# Shaping a minibinder against a gingipain domain-containing protein

The starting design is a 63-residue minibinder that lays a helix across a largely hydrophobic face of its target and pairs a strand with one of the target's own. That target is a gingipain domain-containing protein from metagenomes. All structures and binding outcomes here are computed predictions, and none has been measured.

Target sequence: MLVRRTPFRLSAPQSDVIIGVGHGDADAFTGHNEAPILEVGRYDPREVEGKVIKLISCQTGVKLGPDLIGNGAASFAGYKDDYLWIMDADLASTPWADKEFAGKCLMPVIDGLNALLDGKTSKETFDIELEGYRRNAEAEQDELMRALIEFNRDNAVLLGNREARVRARPGLALPFQLIPPPPIFLPLSGA

Starting design: MSEYEINYLISLLILEKTAEYLKEKGLDNEPRFLRVLHQIDDDDGKTARDFVIYKGKVYEVKR

The two are predicted to dock like this:
């Protein structure tokens, strides 16, 4: 019997969705110490061609977003100013549990992404996010927190093809290795 | 915990919430592929990780 080789890593699937949570300015999505991760003029257009892109970062809707669209991204959702949120320091390692602060800004984003992966268009996804901000701001009694939510809503932008969708890949061959993501690390003082 | 570890945890939260949603809707038998942009604090130049959401779970694609 011949031993067969499966070169599954050479055929690794390309993602249909790009998301990022991080820092930014008008020209770049950035990471640790403001190191560029995706920057105008400094990426291969094939990395973004046909992708639906969501960046939760400051200001990348101003120049980076238009540049991504011009280089073939299907759609871009992000913000044309700072993206603001407050985090309870005691919940920093579990921000999804922070219903008082961080969750009021992040859950509208998650609701939108759920819709996107449910097959909704980029426009429908964007509108779901905006409705989440509207609803949270309307219910918010604290004027500063309400203003913060409304600021993020008002600076949200959607660029490119408003009818873009993310498709499941029927008949997936698994020519690549799947591993679980690393576990979420809790702070030592979190008891 | 550093700010960029928090950003990575938020990215994982998003994926886990989306995986739960797809499972609840009965849409989890078809994989969804996502690329997450982030820089891990190392020198190998990685700026992204690829994930698959499949059957209610989140998996990382190993390249």
């Amino acid at each position: 019997m011949l031993v067969r080789r499966t070169p599954f890593r050479l055929s690794a699937p390309q993602s249909d969705v790009i998301i990022g949570v991080g820092h930014g300015d008008a020209d770049a999505f950035t990471g640790h110490n403001e190191a560029p991760i995706l920057e105008v003029g400094r990426y291969d257009p094939r990395e973004v061609e046909g992708k639906v892109i969501k960046l939760i970062s400051c200001q990348t809707g101003v120049k980076l977003g238009p540049d991504l669209i011009g280089n073939g991204a299907a759609s871009f959702a992000g913000y044309k100013d700072d993206y603001l949120w407050i985090m309870d320091a005691d919940l920093a390692s579990t921000p999804w549990a922070d219903k008082e602060f961080a969750g009021k800004c992040l859950m509208p984003v998650i609701d939108g992404l759920n819709a996107l992966l449910d097959g909704k268009t980029s426009k429908e996804t964007f509108d779901i996010e905006l409705e989440g901000y509207r609803r949270n701001a309307e219910a918010e009694q604290d004027e500063l927190m309400r203003a913060l939510i409304e600021f993020n809503r008002d600076n949200a932008v959607l660029l490119g093809n408003r009818e873009a969708r993310v498709r499941a890949r029927p008949g997936l061959a698994l020519p690549f290795q799947l591993i679980p993501p690393p576990p979420i690390f809790l702070p030592l003082s979190g008891a | 915990m550093s700010e960029y570890e928090i950003n990575y945890l938020i990215s994982l939260l998003i994926l886990e919430k989306t995986a739960e949603y797809l499972k609840e809707k009965g849409l989890d038998n078809e994989p969804r592929f996502l690329r997450v942009l982030h820089q891990i604090d190392d020198d190998d130049g990685k700026t992204a990780r690829d994930f698959v959401i499949y059957k209610g779970k989140v998996y990382e694609v190993k390249r």

On the binder's helix, I10 sits among target V21, W85, P95 and L106, while later turns reach target I110, N114, L117 and D118. In the binder's first strand, R35 and L37 make backbone hydrogen bonds with the target strand carrying V17 and I19. The binder's C-terminal end runs alongside target F176 to I179.

Each variant is made from the best design so far, called the reference, and compared with it. Substitutions are always in the binder.

## The edges of the interface

What happens with N7Q, V61I and K62D? Binder N7 rests on target V21 and G22, V61 lies against target F176, and K62 shares a backbone hydrogen bond with target Q177.

The modelled interaction is about as strong as before, and the starting design remains the reference. Q7 keeps the old contacts and adds a hydrogen bond to target H23, but I61 has no steady partner and D62 only grazes target R5. A gain on the helix may offset losses at the tail.

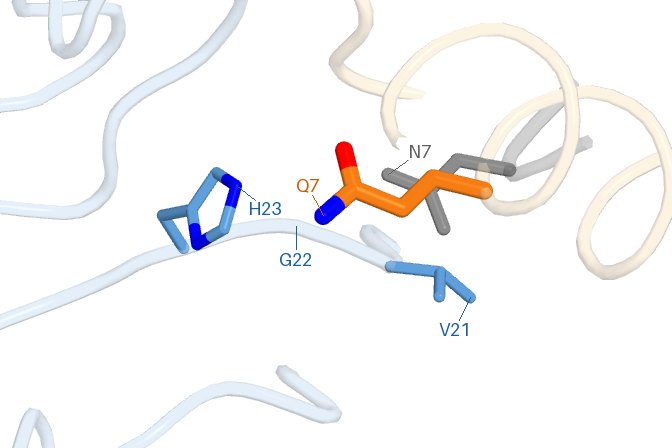
N7Q beside target V21, G22 and H23, with the old side chain gray, the new one orange and target residues blue. Here and below, any dashes link polar atoms that lie close in one sampled model; the description keeps to bonds found in a majority of the models.

How does the design respond to F33E and D41N? Binder F33, in the first strand, lies against target S15 and L172, and D41, in a loop, meets target H32.

This variant is a poorer predicted binder. E33 only brushes target S15, D16 and V17, and N41 loses the histidine contact. A negative charge near target D16 may be unfavorable, though either substitution could be responsible.

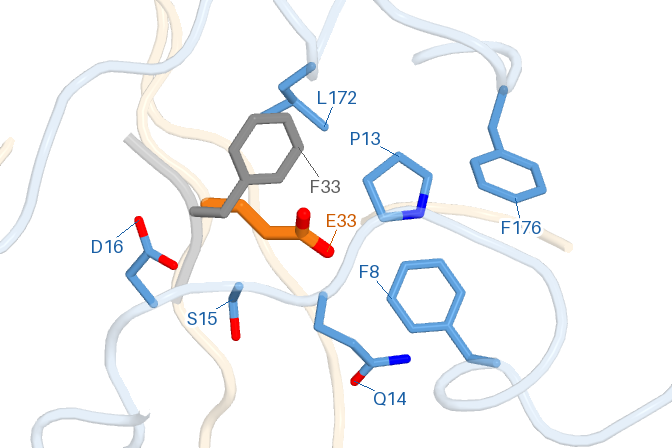
F33E with nearby target residues including S15, D16 and L172.

What do L13D and Q39W do together? Binder L13 leans from the helix onto target W96, while loop residue Q39 touches target I37.

The modelled interaction gets weaker. D13 still meets target W96, and W39 shifts to target H32. Contact with target I19 also passes from binder V36 to L34. Aspartate is probably a poorer partner than leucine for a broad aromatic ring, but the bulky new tryptophan may contribute too.

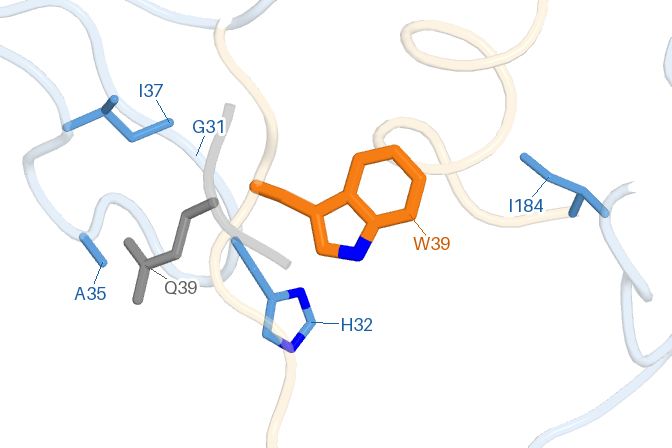
Q39W near target G31, H32, A35 and I37.

## The paired strand and its neighbors

What follows from N7L, L34W, V36M and E60I? Binder N7 contacts target V21 and G22, and strand residues L34 and V36 cover target V17 and I19, respectively. Binder E60 rests against target I179, and their backbones are hydrogen-bonded.

The result is expected to be a much weaker binder. It cannot be placed reliably on the target, so its contacts are unknown. Two larger side chains on the same face of the strand might crowd the pairing, although none of the four changes is tested alone.

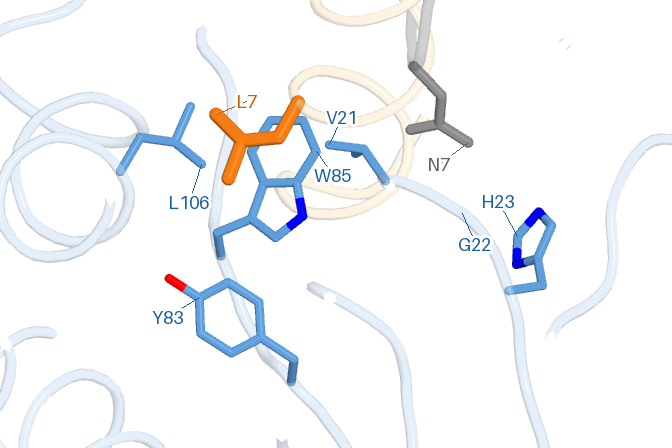
N7L, overlaid on the reference pose, near target V21, G22, H23 and W85.

How about E3Q, I10W, F33W and L34S? Binder E3 touches and hydrogen-bonds to target H23, and I10 occupies the hydrophobic patch around target V21 and W85. Binder F33 meets target S15 and L172, and L34 covers target V17.

Here the modelled interaction becomes far weaker, with no trustworthy bound arrangement. Tryptophan may be too large for the space isoleucine fills, and serine offers little nonpolar surface to a valine. Both are plausible causes, but neither is isolated.

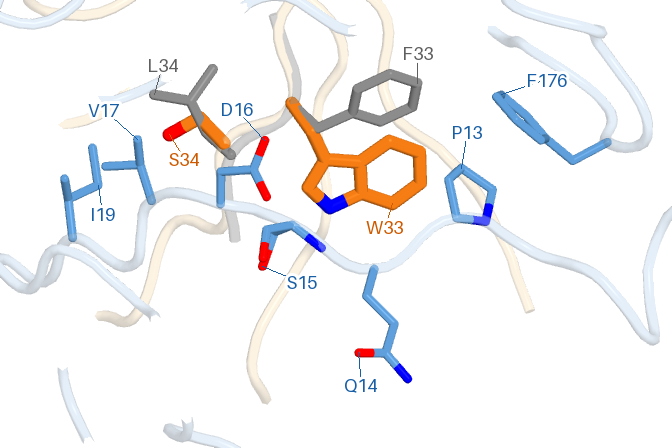
F33W and L34S, overlaid on the reference pose, near target S15, D16, V17 and I19.

What comes of E16D and V36L? Binder E16, on the helix, only skims target I184, while V36 sits against target I19.

The variant is expected to bind more weakly, and its position on the target becomes uncertain. Each substitution changes size by just one carbon, yet aspartate suits a helix less than glutamate does, and leucine suits a strand less than valine. The cost may therefore lie partly in the binder's own fold.

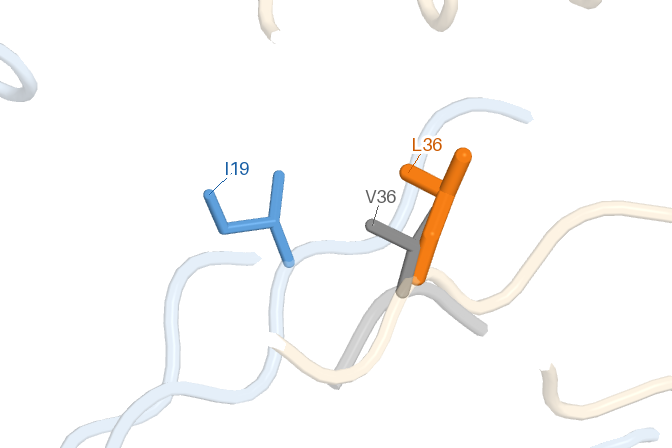
V36L next to target I19.

What is the effect of R32F and R35L? Binder R32 hydrogen-bonds to the backbone of target L117. Binder R35 lies over target I18 while its backbone pairs with target V17 and I19.

Together they give a far poorer predicted binder, for which no dependable pose emerges. Phenylalanine cannot make arginine's side-chain hydrogen bond. Leucine could in principle keep the backbone pairing, so any cost at position 35 may come from altered packing or lost charge.

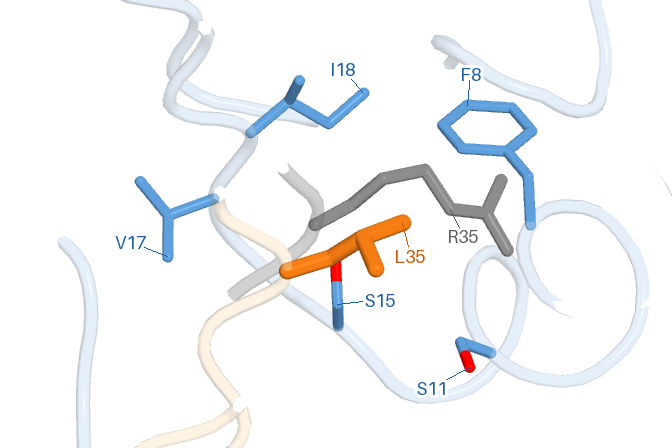
R35L beside target S15, V17 and I18.

How does a variant with S11V, L22A, F33L and Y59H fare? On the binder's helix, S11 grazes target V21 and L22 contacts target L117. Binder F33 meets target S15 and L172, and Y59 spans target L178 and I179.

Its modelled interaction is weaker. V11 settles against target V21 and L33 keeps the phenylalanine's partners, but A22 no longer reaches the target and H59 retains only target L178. Other contacts rearrange, with binder I6 gaining target W85 and binder I10 losing target P95, among others. Lost hydrophobic coverage may outweigh the gains.

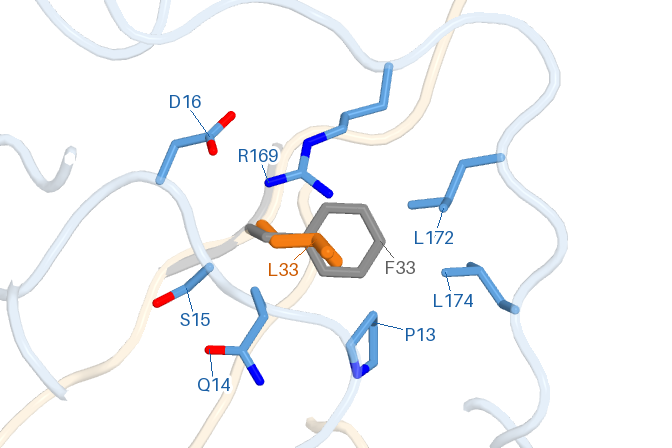
F33L among target residues including S15, D16, R169 and L172.

## The target's C-terminal loop and hydrophobic patch

Where do E30W and E60A lead? Binder E30 touches target A168, and E60 has both packing and backbone pairing with target I179, further along the same loop.

The modelled interaction gets much weaker, leaving no reliable placement to inspect. Tryptophan might fit badly beside the loop, or alanine might support the binder's third strand less well, but there are no contacts to decide between these ideas.

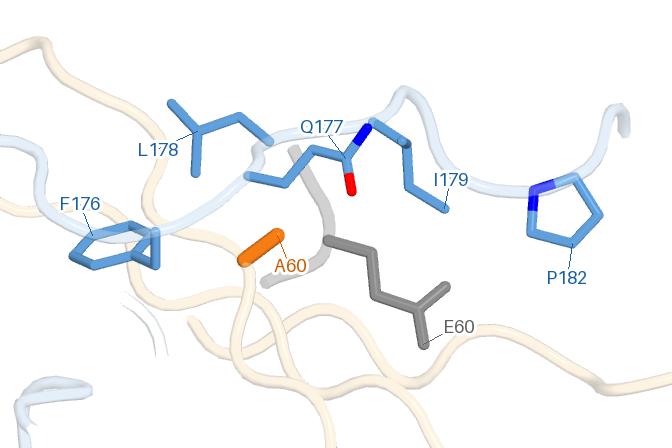
E60A, overlaid on the reference pose, near target Q177, L178 and I179.

What happens with R32Y, Q39D, Y59R and K62E? Binder R32 hydrogen-bonds to the backbone of target L117, and Q39 touches target I37. Binder Y59 covers target L178 and I179, while K62 pairs with the backbone of target Q177.

This is a better predicted binder, and it becomes the reference with all four substitutions. Y32 keeps the hydrogen bond and also nestles against target L117, R167 and A168. Next door, binder P31 gains packing and a backbone hydrogen bond with target R169, and binder Y54 reaches target L174. D39 adds target G31, whereas R59 keeps only target I179 and E62 merely brushes target A12.

Tyrosine offers both a ring and a hydrogen-bond donor, which may suit position 32 better than the earlier phenylalanine. The credit still belongs to the group.

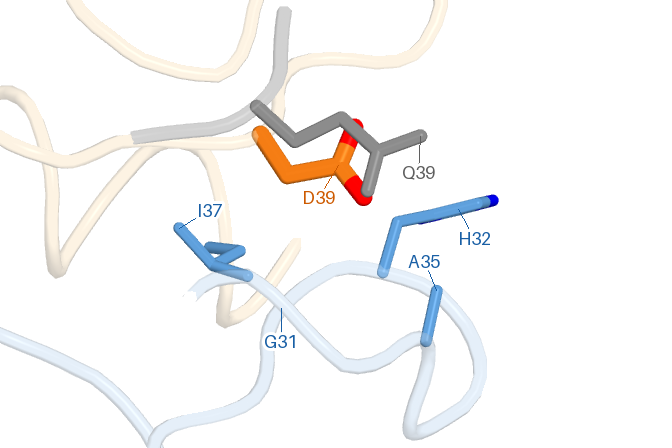
Q39D near target G31, H32, A35 and I37.

What do E3R, I10Y, L27P and Y54F do to this reference? Binder E3 hydrogen-bonds to target H23, and I10 sits among target V21, W85 and L106. Binder L27 touches target D118, and Y54 rests on target L174.

They produce a design expected to be a far weaker binder, with no well-defined position on the target. As with I10W, an aromatic ring may overfill the hydrophobic patch. The charge reversal at position 3 and proline's backbone constraint are also possible causes.

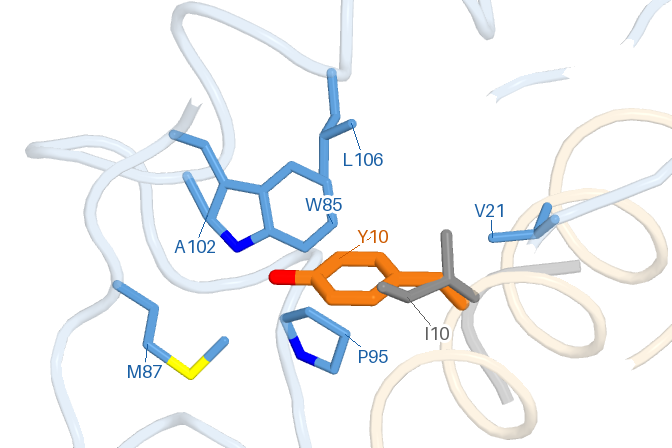
I10Y among target residues including V21, W85, P95 and L106.

## The helix face and the adjoining strand

How do S11A, T18L and R59Y change things? Binder S11 lightly touches target V21, T18 hydrogen-bonds to target N114 and contacts target L117, and R59 lies against target I179.

The modelled interaction gets stronger, and all three carry into the new reference, restoring the original tyrosine at position 59. A11 fits against target V21, L18 spans target L113, N114 and L117, and Y59 meets target L178. Binder L13 gains target I184, and E62 pairs with the backbone of target Q177.

The hydrogen bonds from binder positions 18 and 32 disappear, as does the contact of V36 with target I19. Broader nonpolar packing and two helix-favoring residues may more than repay those losses.

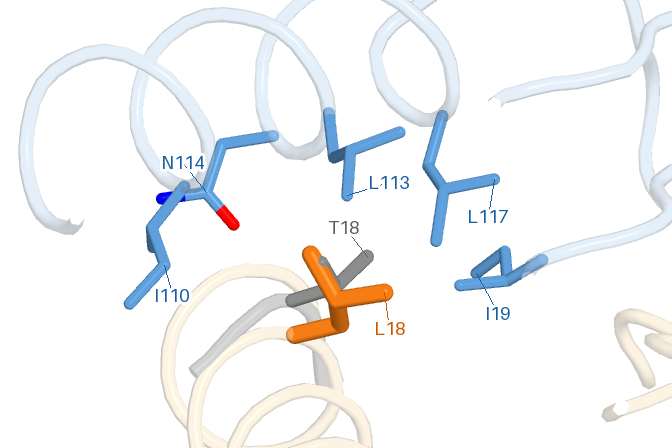
T18L beside target I110, L113, N114 and L117.

What results from F33K and D44E? In the current reference, binder F33 contacts target S15, R169 and F176 and shares a backbone hydrogen bond with target D16. Binder D44 has no consistent target partner.

The variant is expected to be a stronger binder and takes over as the reference. K33 only skims target D16 and V17, and E44 has no steady contact. Binder Y32 regains its hydrogen bond to target L117, while L13 loses target I184 and V52 loses target L178.

These contacts do not readily explain the gain. A positive charge near target D16 may help, which would fit the poorer predictions for variants carrying glutamate, tryptophan or leucine here.

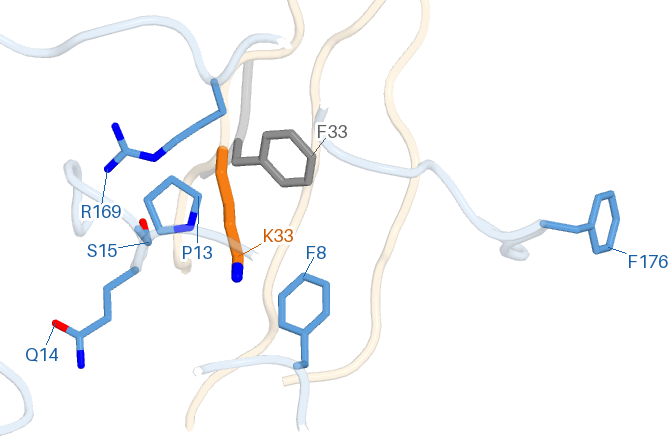
F33K near target S15, R169 and F176.

What about L13E, L18F and L37P? Binder L13 rests on target W96, and L18 covers target L113, N114 and L117. Binder L37 contacts target I18, F29 and L38 and pairs with the backbone of target I19.

A much poorer predicted binder results, and its bound arrangement is unresolved. Proline lacks the backbone NH used in strand pairing, making L37P a plausible cause. Added charge at position 13 and bulk at position 18 could also disturb the helix face.

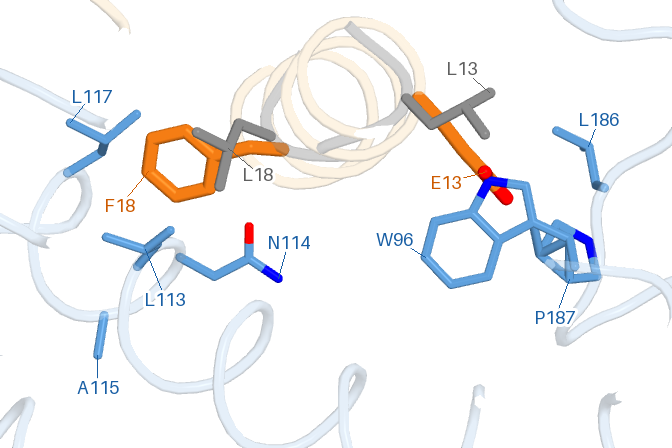
L18F and L13E, overlaid on the reference pose, near target W96, L113, N114 and L117.

How does the design respond to I6N and E16M? Both positions lie on the binder's helix, and neither steadily touches the target in the reference.

The modelled interaction gets weaker, so the reference stands. N6 just grazes target M87, and M16 finds no lasting partner. The contacts leave this unexplained, though asparagine's low helix preference may play a part.

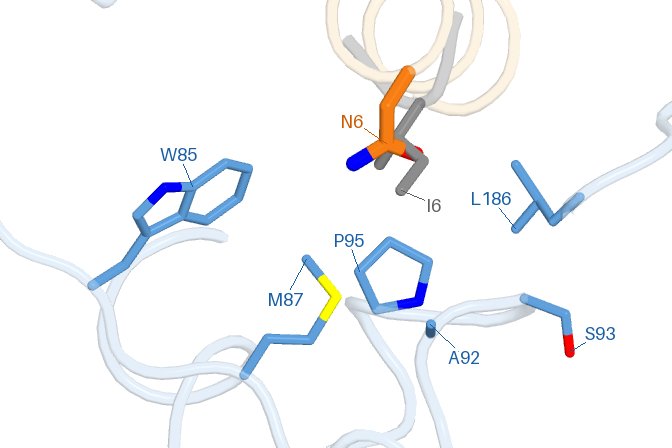
I6N near target W85, M87 and P95.

## The interface as a whole

The best design is the one reached with F33K and D44E, a far better predicted binder than the start. In all, it carries S11A, T18L, R32Y, F33K, Q39D, D44E and K62E.

Final design: MSEYEINYLIALLILEKLAEYLKEKGLDNEPYKLRVLHDIDDDEGKTARDFVIYKGKVYEVER

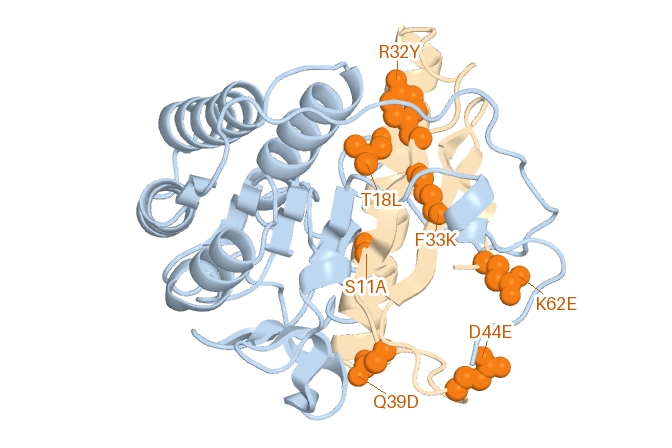
The final complex, with the target pale blue, the binder pale orange and side chains that differ from the start as orange spheres.

Because substitutions always come in groups, preferences at single positions are inferences. On the binder's helix, the predictions favor aliphatic side chains: I10 against target V21, W85 and P95, a small A11 beside it, L13 on target W96, I14 on target I110, and L18 and L22 around target L117. Binder Y21 adds a hydrogen bond to target D118.

Along the first strand, they favor intact backbone pairing through binder R35 and L37, with leucines at 34 and 37 covering nonpolar target residues. Binder position 32 appears to suit a tyrosine that both packs and hydrogen-bonds, next to P31 against target R169. Lysine fits at binder position 33 near target D16, as does aspartate at 39 beside target G31 and H32.

The predictions disfavor variants with large aromatics at binder positions 10, 18 or 34, acidic residues at 13 or 33, longer side chains at 36, or proline in the paired strand.